# Substitutions in a minibinder against a Pandoraea AbrB family regulator

The binder covers a surface where strands, loops and a helix of the target meet, forming a largely hydrophobic patch with charged side chains around it. The target is an AbrB family transcriptional regulator from Pandoraea, possibly a single domain of it, and the binder is a helical protein of 67 residues.

Target sequence: MMAVRSLSNTGDFMSSLKFVHRGCAVDIEIRARTMLWDITIEITPFDGVELITPFGPRKLKWPRTQEFAVLQNALVDEVCEAIDRRLVGG

Starting binder: DEEEEEEISREELRELVEAFARILGPAAARALREFASSNPYLRRYYQEVIRRIMERNFAEALRRQFQ

Here is the predicted structure of the unmutated complex.
């Protein structure tokens, strides 16, 4: 949440959030740069789960205009909504 | 040396401008270029403008990344 840049005592702070949503394993990595967040998102459906449009791995560069917690929460919400929209049989 | 360098590399600035253009459109990218070349006072002003635009369009901008 308010995870301060405290990994390894450098300017290269990184956070990894993993969870499961509707049978999809989600891995969100956020790395701090000087003025950017480097974001990597991977979504892996479990066996038997199909998406209308599969997610490929996503790499985003997001300006550091929001606090980390605000960005992370928004990413979770949007990823979960994107999965919901793409589920087969939904 | 706890102060993060306020000066970013030329490469990172380019990536930042591209990110703004991708997320918010060319007008925001142009404002960023002016911010990068202006004095500290004007720089802070442009940062606030861009921040408000990002906050207002935040969820929609993120959604576009997952289409």

All structures and outcomes here are computed predictions, with no assay behind them. In the starting model, binder helix 1 lies against target R33 to L36 and K61 to P63, while helix 3 runs across target W62 toward L75 and E78. Each step makes substitutions in the parent sequence, meaning the best binder so far, and is judged against it.

## 1. E15R

Binder E15, in helix 1, forms salt bridges with target R33 and K61. The E15R variant's affinity is estimated to be far lower than the parent's. The variant cannot be placed reliably on the target, so its contacts are unknown. The likely cause is a positive charge set beside basic residues that previously had an acidic partner.

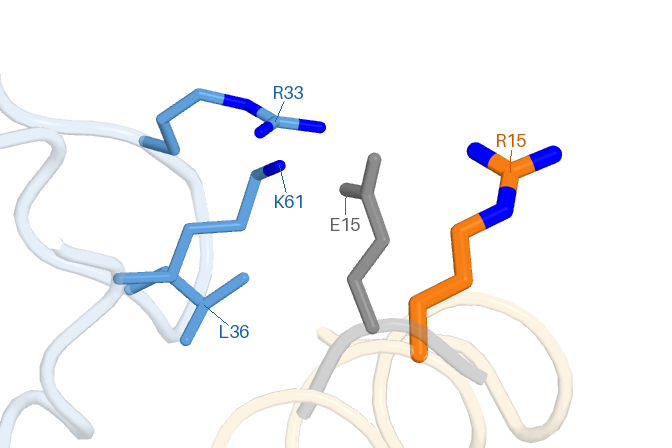
E15R laid onto the parent's pose, with the old side chain in gray, the new one in orange, and target R33, L36 and K61 in blue. Only one of the repeated predictions is pictured each time, with dashes for its possible hydrogen bonds; some don't hold up in repeat predictions, and the text doesn't count them.

## 2. A61L

Binder A61, in helix 3, rests against target W62. With leucine in its place, predicted binding rises sharply. L61 meets the same tryptophan, and its larger nonpolar side chain probably covers more of the indole ring than a methyl group can. A61L is carried forward into the parent sequence.

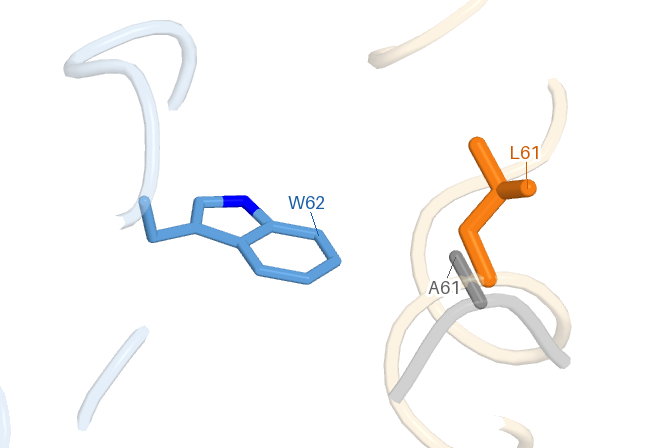
A61L beside target W62.

## 3. M54F/L62V

Binder M54 contacts target W62, P63 and T65, while binder L62 sits among target W62, A74, L75 and E78. For M54F/L62V, the interface is predicted to bind worse. F54 keeps the methionine's partners, but V62 no longer reaches target L75. The shorter valine may leave a gap, although this pairing cannot separate the two effects.

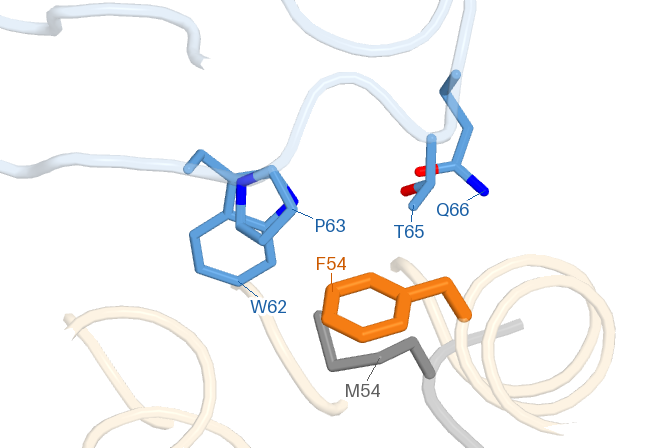
M54F with target W62, P63, T65 and Q66.

## 4. M54F

This step changes only binder M54, which lies on target W62, P63 and T65. The prediction for M54F is that binding goes down. F54 retains those neighbors and adds a backbone hydrogen bond to target Q66, so the contacts do not explain the loss. A rigid ring may fit here less comfortably than flexible methionine.

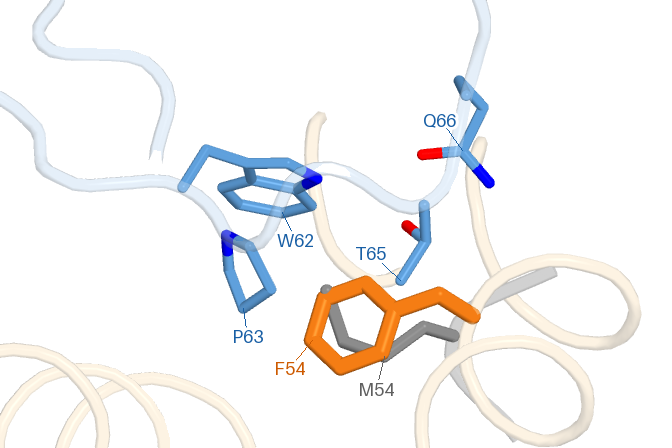
M54F alone, with target W62, P63, T65 and Q66.

## 5. Q65L

Binder Q65, near the end of helix 3, touches target L60 and W62 and makes a backbone hydrogen bond to target R58. There is reason to expect that Q65L makes binding much weaker. Leucine preserves all of these contacts, leaving the drop unexplained. One possibility is that the polar amide suits this site better than a branched hydrocarbon.

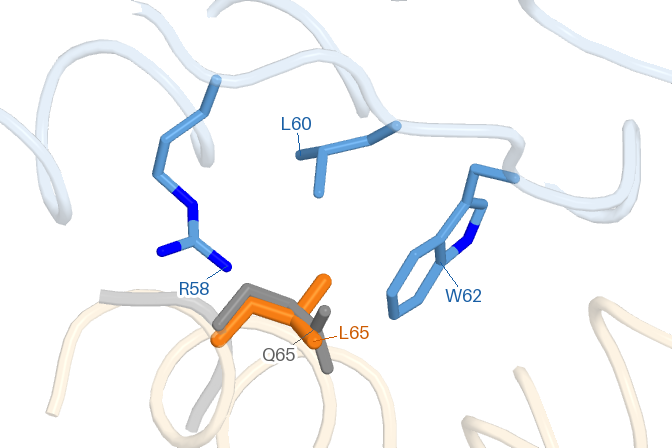
Q65L with target R58, L60 and W62.

## 6. R22Q/M54F

Binder R22 donates a hydrogen bond to the backbone of target K61, and binder M54 meets target W62, P63 and T65. R22Q/M54F is predicted to be a poorer binder than the parent. F54 keeps its partners, but Q22 has no stable contact. Binder I23 also leaves target P63, and binder F66 loses its backbone hydrogen bond to target R86. Since M54F is unfavorable alone, the share due to R22Q is uncertain.

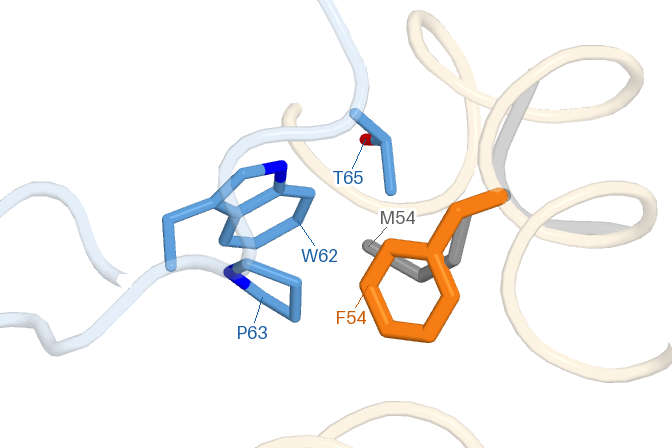
M54F with target W62, P63 and T65.

## 7. L61M

Binder L61, introduced in step 2, lies against target W62. The affinity of L61M is estimated to be lower than the parent's. Methionine still touches the tryptophan. With leucine favored over both alanine and methionine, the site seems to reward compact, branched bulk more than reach alone.

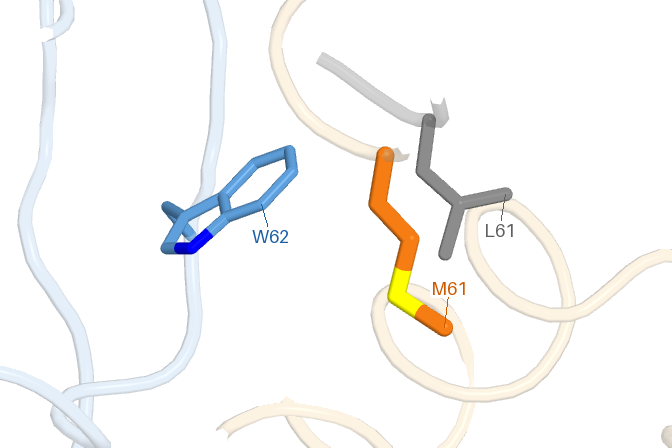
L61M beside target W62.

## 8. E6R/R22Q

Binder E6, in the N-terminal loop, touches target T34, and binder R22 hydrogen bonds to the backbone of target K61. When both substitutions are made, predicted binding falls. R6 only grazes target T34, as Q22 does target K59 and K61. Binder E12 also loses its contact with target R33 and its hydrogen bonds to the backbone of target T34 and M35. A loosened polar edge may explain the result, but either substitution could be responsible.

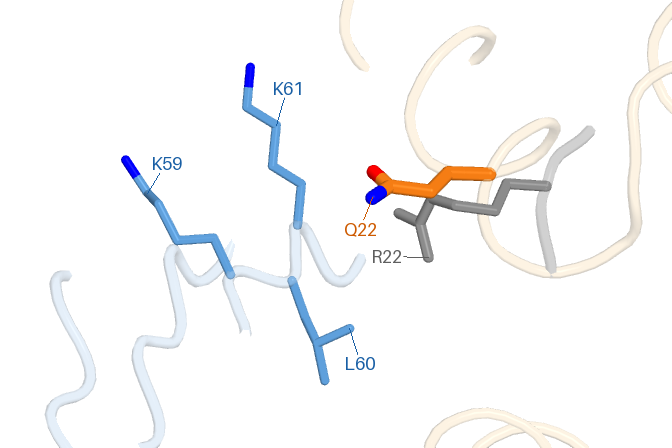
R22Q with target K59, L60 and K61.

## 9. M54E

Binder M54 offers a nonpolar side chain to target W62, P63 and T65. For M54E, the modelled interface binds far worse. E54 makes no lasting contact, binder A19 and F20 leave target P63, and binder F58 leaves target V70. Binder Y46 meanwhile picks up target M35 and R64. The cost of burying a carboxylate probably shifts the interface, and methionine appears to supply a flexible nonpolar fit that neither glutamate nor phenylalanine matches.

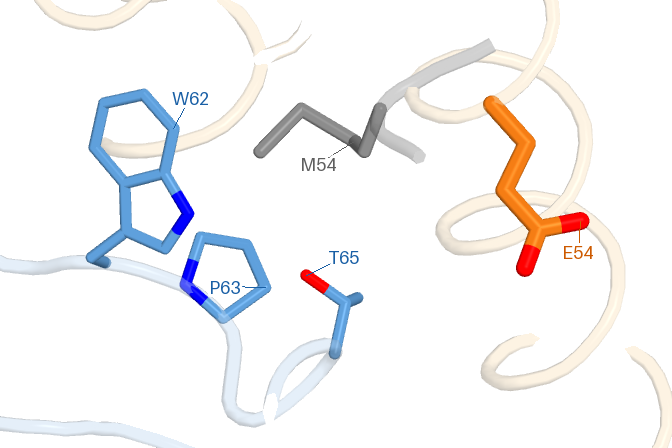
M54E with target W62, P63 and T65.

## 10. I23L/L61F

Binder I23 touches target W62 and P63 from helix 1, and binder L61 meets the same tryptophan from helix 3. The computed call for I23L/L61F is a steep fall in binding. F61 stays on target W62, but L23 has no persistent contact. Binder A19, R22 and F58 lose their links to target P63, K61 and V70, respectively. The new shapes together may disturb how the helices close around the tryptophan.

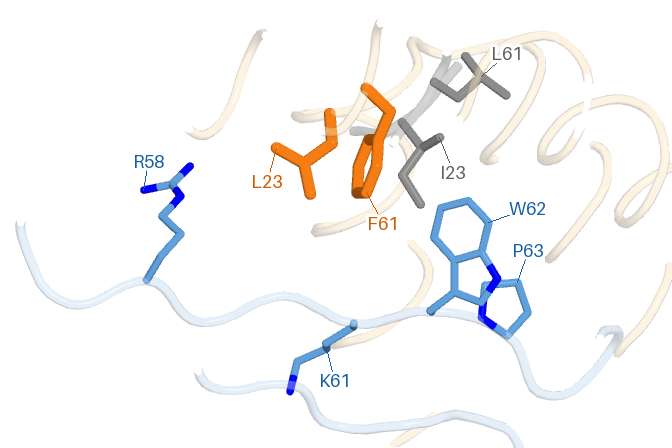
I23L/L61F with target R58, K61, W62 and P63.

## 11. E6L/I23L

Binder E6 rests on target T34, and binder I23 on target W62 and P63. E6L/I23L is expected to make binding weaker. L6 loses steady contact with the target, while L23 keeps both partners, which suggests that its detachment in step 10 depends on the accompanying substitution. The lost loop contact or the altered branching at position 23 could account for the decline.

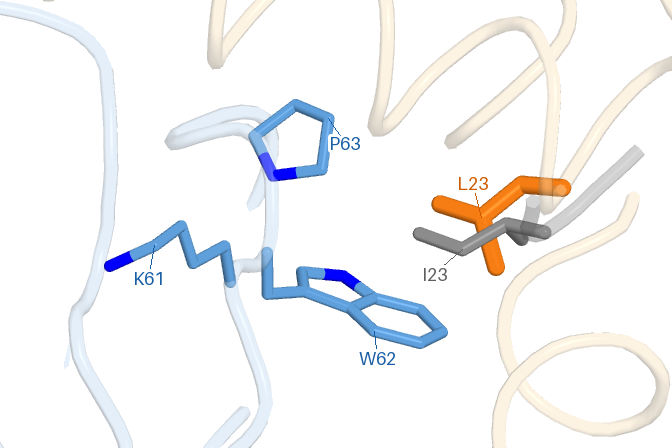
I23L with target K61, W62 and P63.

## 12. L16A

Binder L16, in helix 1, nestles among target M35, L36 and P63. L16A is predicted to be a far poorer binder than the parent. A16 still touches target M35 and L36 but falls short of P63, and binder E12 and E15 lose packing against target R33 and K61, respectively. Leucine's bulk probably fills this hydrophobic site and steadies the nearby polar contacts.

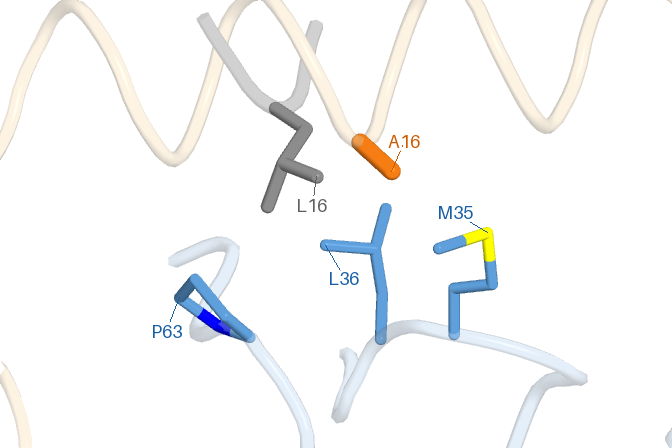
L16A with target M35, L36 and P63.

## 13. V49E

Binder V49, in helix 3, has no stable contact with the target. The affinity of V49E is estimated to be higher than the parent's. E49 has none either, so direct contacts do not explain the gain. Glutamate favors helices more than valine does and may pair with nearby binder arginines, possibly steadying helix 3. V49E joins A61L in the parent sequence.

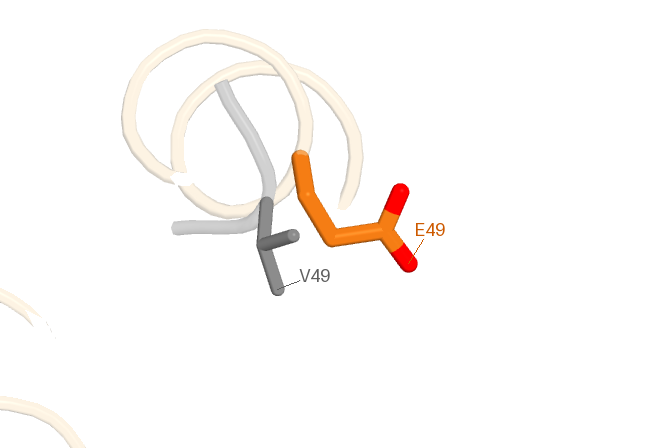
V49E, with no target residue near enough to be drawn.

## 14. E3D/E55R

Binder E3, in the N-terminal loop, makes no regular contact, and binder E55 only brushes target T65 and Q66. With E3D/E55R, predicted binding goes up. D3 remains free, while R55 settles against target T65 and binder M54 gains a backbone hydrogen bond to target Q66. Closer seating of helix 3 is a plausible reason, though neither substitution is tested alone. Both are carried forward.

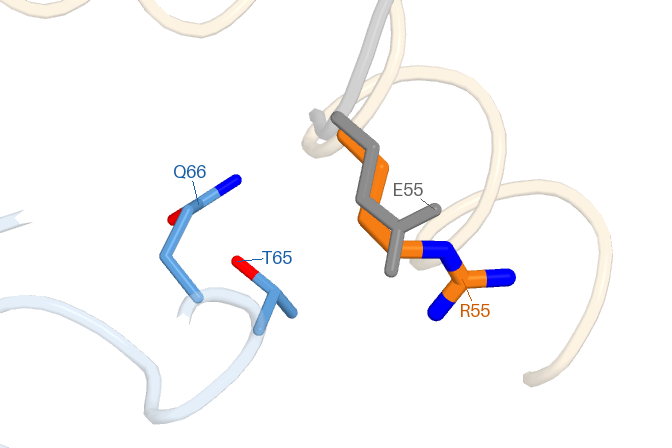
E55R with target T65 and Q66.

## 15. Y41E

Binder Y41, early in helix 3, does not consistently touch the target. For Y41E, the interface is computed to bind worse. E41 also stays clear of the target, so the contacts offer no explanation. The tyrosine may instead support the binder's own fold.

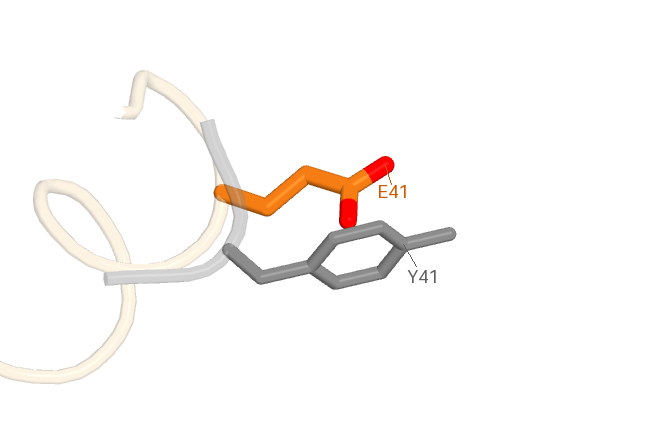
Y41E, with the parent laid onto the variant's pose and no target residue near enough to be drawn.

## 16. R22Q/M54F

In the current parent, binder R22 only skims target K61, while binder M54 contacts target W62, P63 and T65 and makes a backbone hydrogen bond to target Q66. The prediction for R22Q/M54F is a large drop in binding. F54 keeps these contacts, Q22 has no steady partner, and binder E12 gains a hydrogen bond to target T34. Binder I23 leaves target P63, as in step 6, suggesting that this pair unsettles helix 1 in both backgrounds.

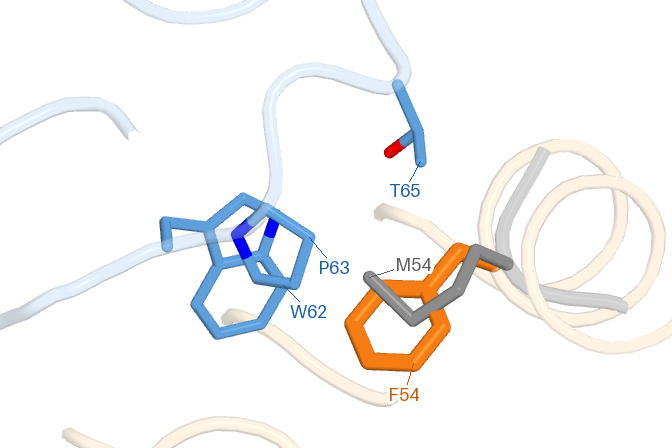
M54F with target W62, P63 and T65.

## 17. L13F/R22Q

Binder L13, in helix 1, has no lasting target contact, and binder R22 lightly touches target K61. L13F/R22Q is expected to be a much poorer binder than the parent. Neither new residue holds a contact, and binder M54 loses its backbone hydrogen bond to target Q66. These small changes hardly explain so large an effect. Phenylalanine might crowd the binder's interior, but R22Q, never tested alone, may also contribute.

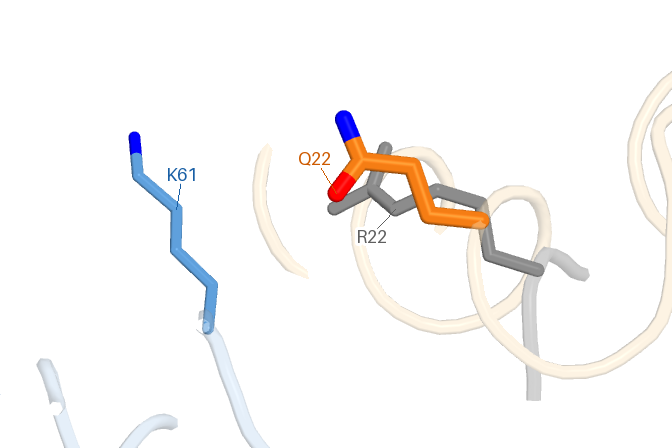
R22Q beside target K61.

## The resulting design and the target's preferences

The best design is A61L/V49E/E3D/E55R, reached in step 14. It is predicted to bind far better than the starting binder, and its interface is modelled with confidence.

Final binder: DEDEEEEISREELRELVEAFARILGPAAARALREFASSNPYLRRYYQEEIRRIMRRNFAELLRRQFQ

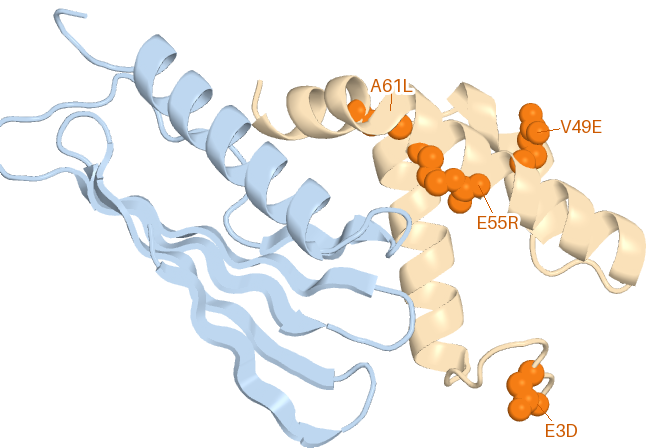
The final complex, with the target in pale blue, the binder in pale orange, and the side chains that differ from the start as orange spheres.

The predictions favor a closely fitted nonpolar surface around target W62 and P63. On the binder, this means leucine at 16, methionine at 54 and leucine at 61, each supported by single substitutions. Binder I23 and L62 also appear worth keeping, though they are changed only in pairs. Binder F58 and F66 extend the packing along the target helix in the model but are untested.

At the margins, the predictions favor binder glutamate at 15, facing target R33, and glutamine at 65, beside target L60 and W62. Binder E12 supplies hydrogen bonds to the backbone of target T34 and M35. Glutamate at binder position 49 helps without steady contact, and binder R55, against target T65, is favored together with D3.

The predictions disfavor reversing the charge at binder position 15, shrinking 16, placing phenylalanine or glutamate at 54, using methionine at 61, and putting leucine at 65 or glutamate at 41. Every variant containing R22Q also fares worse. Added hydrophobic bulk is thus no general remedy on this surface, and appears to help only where its shape fits.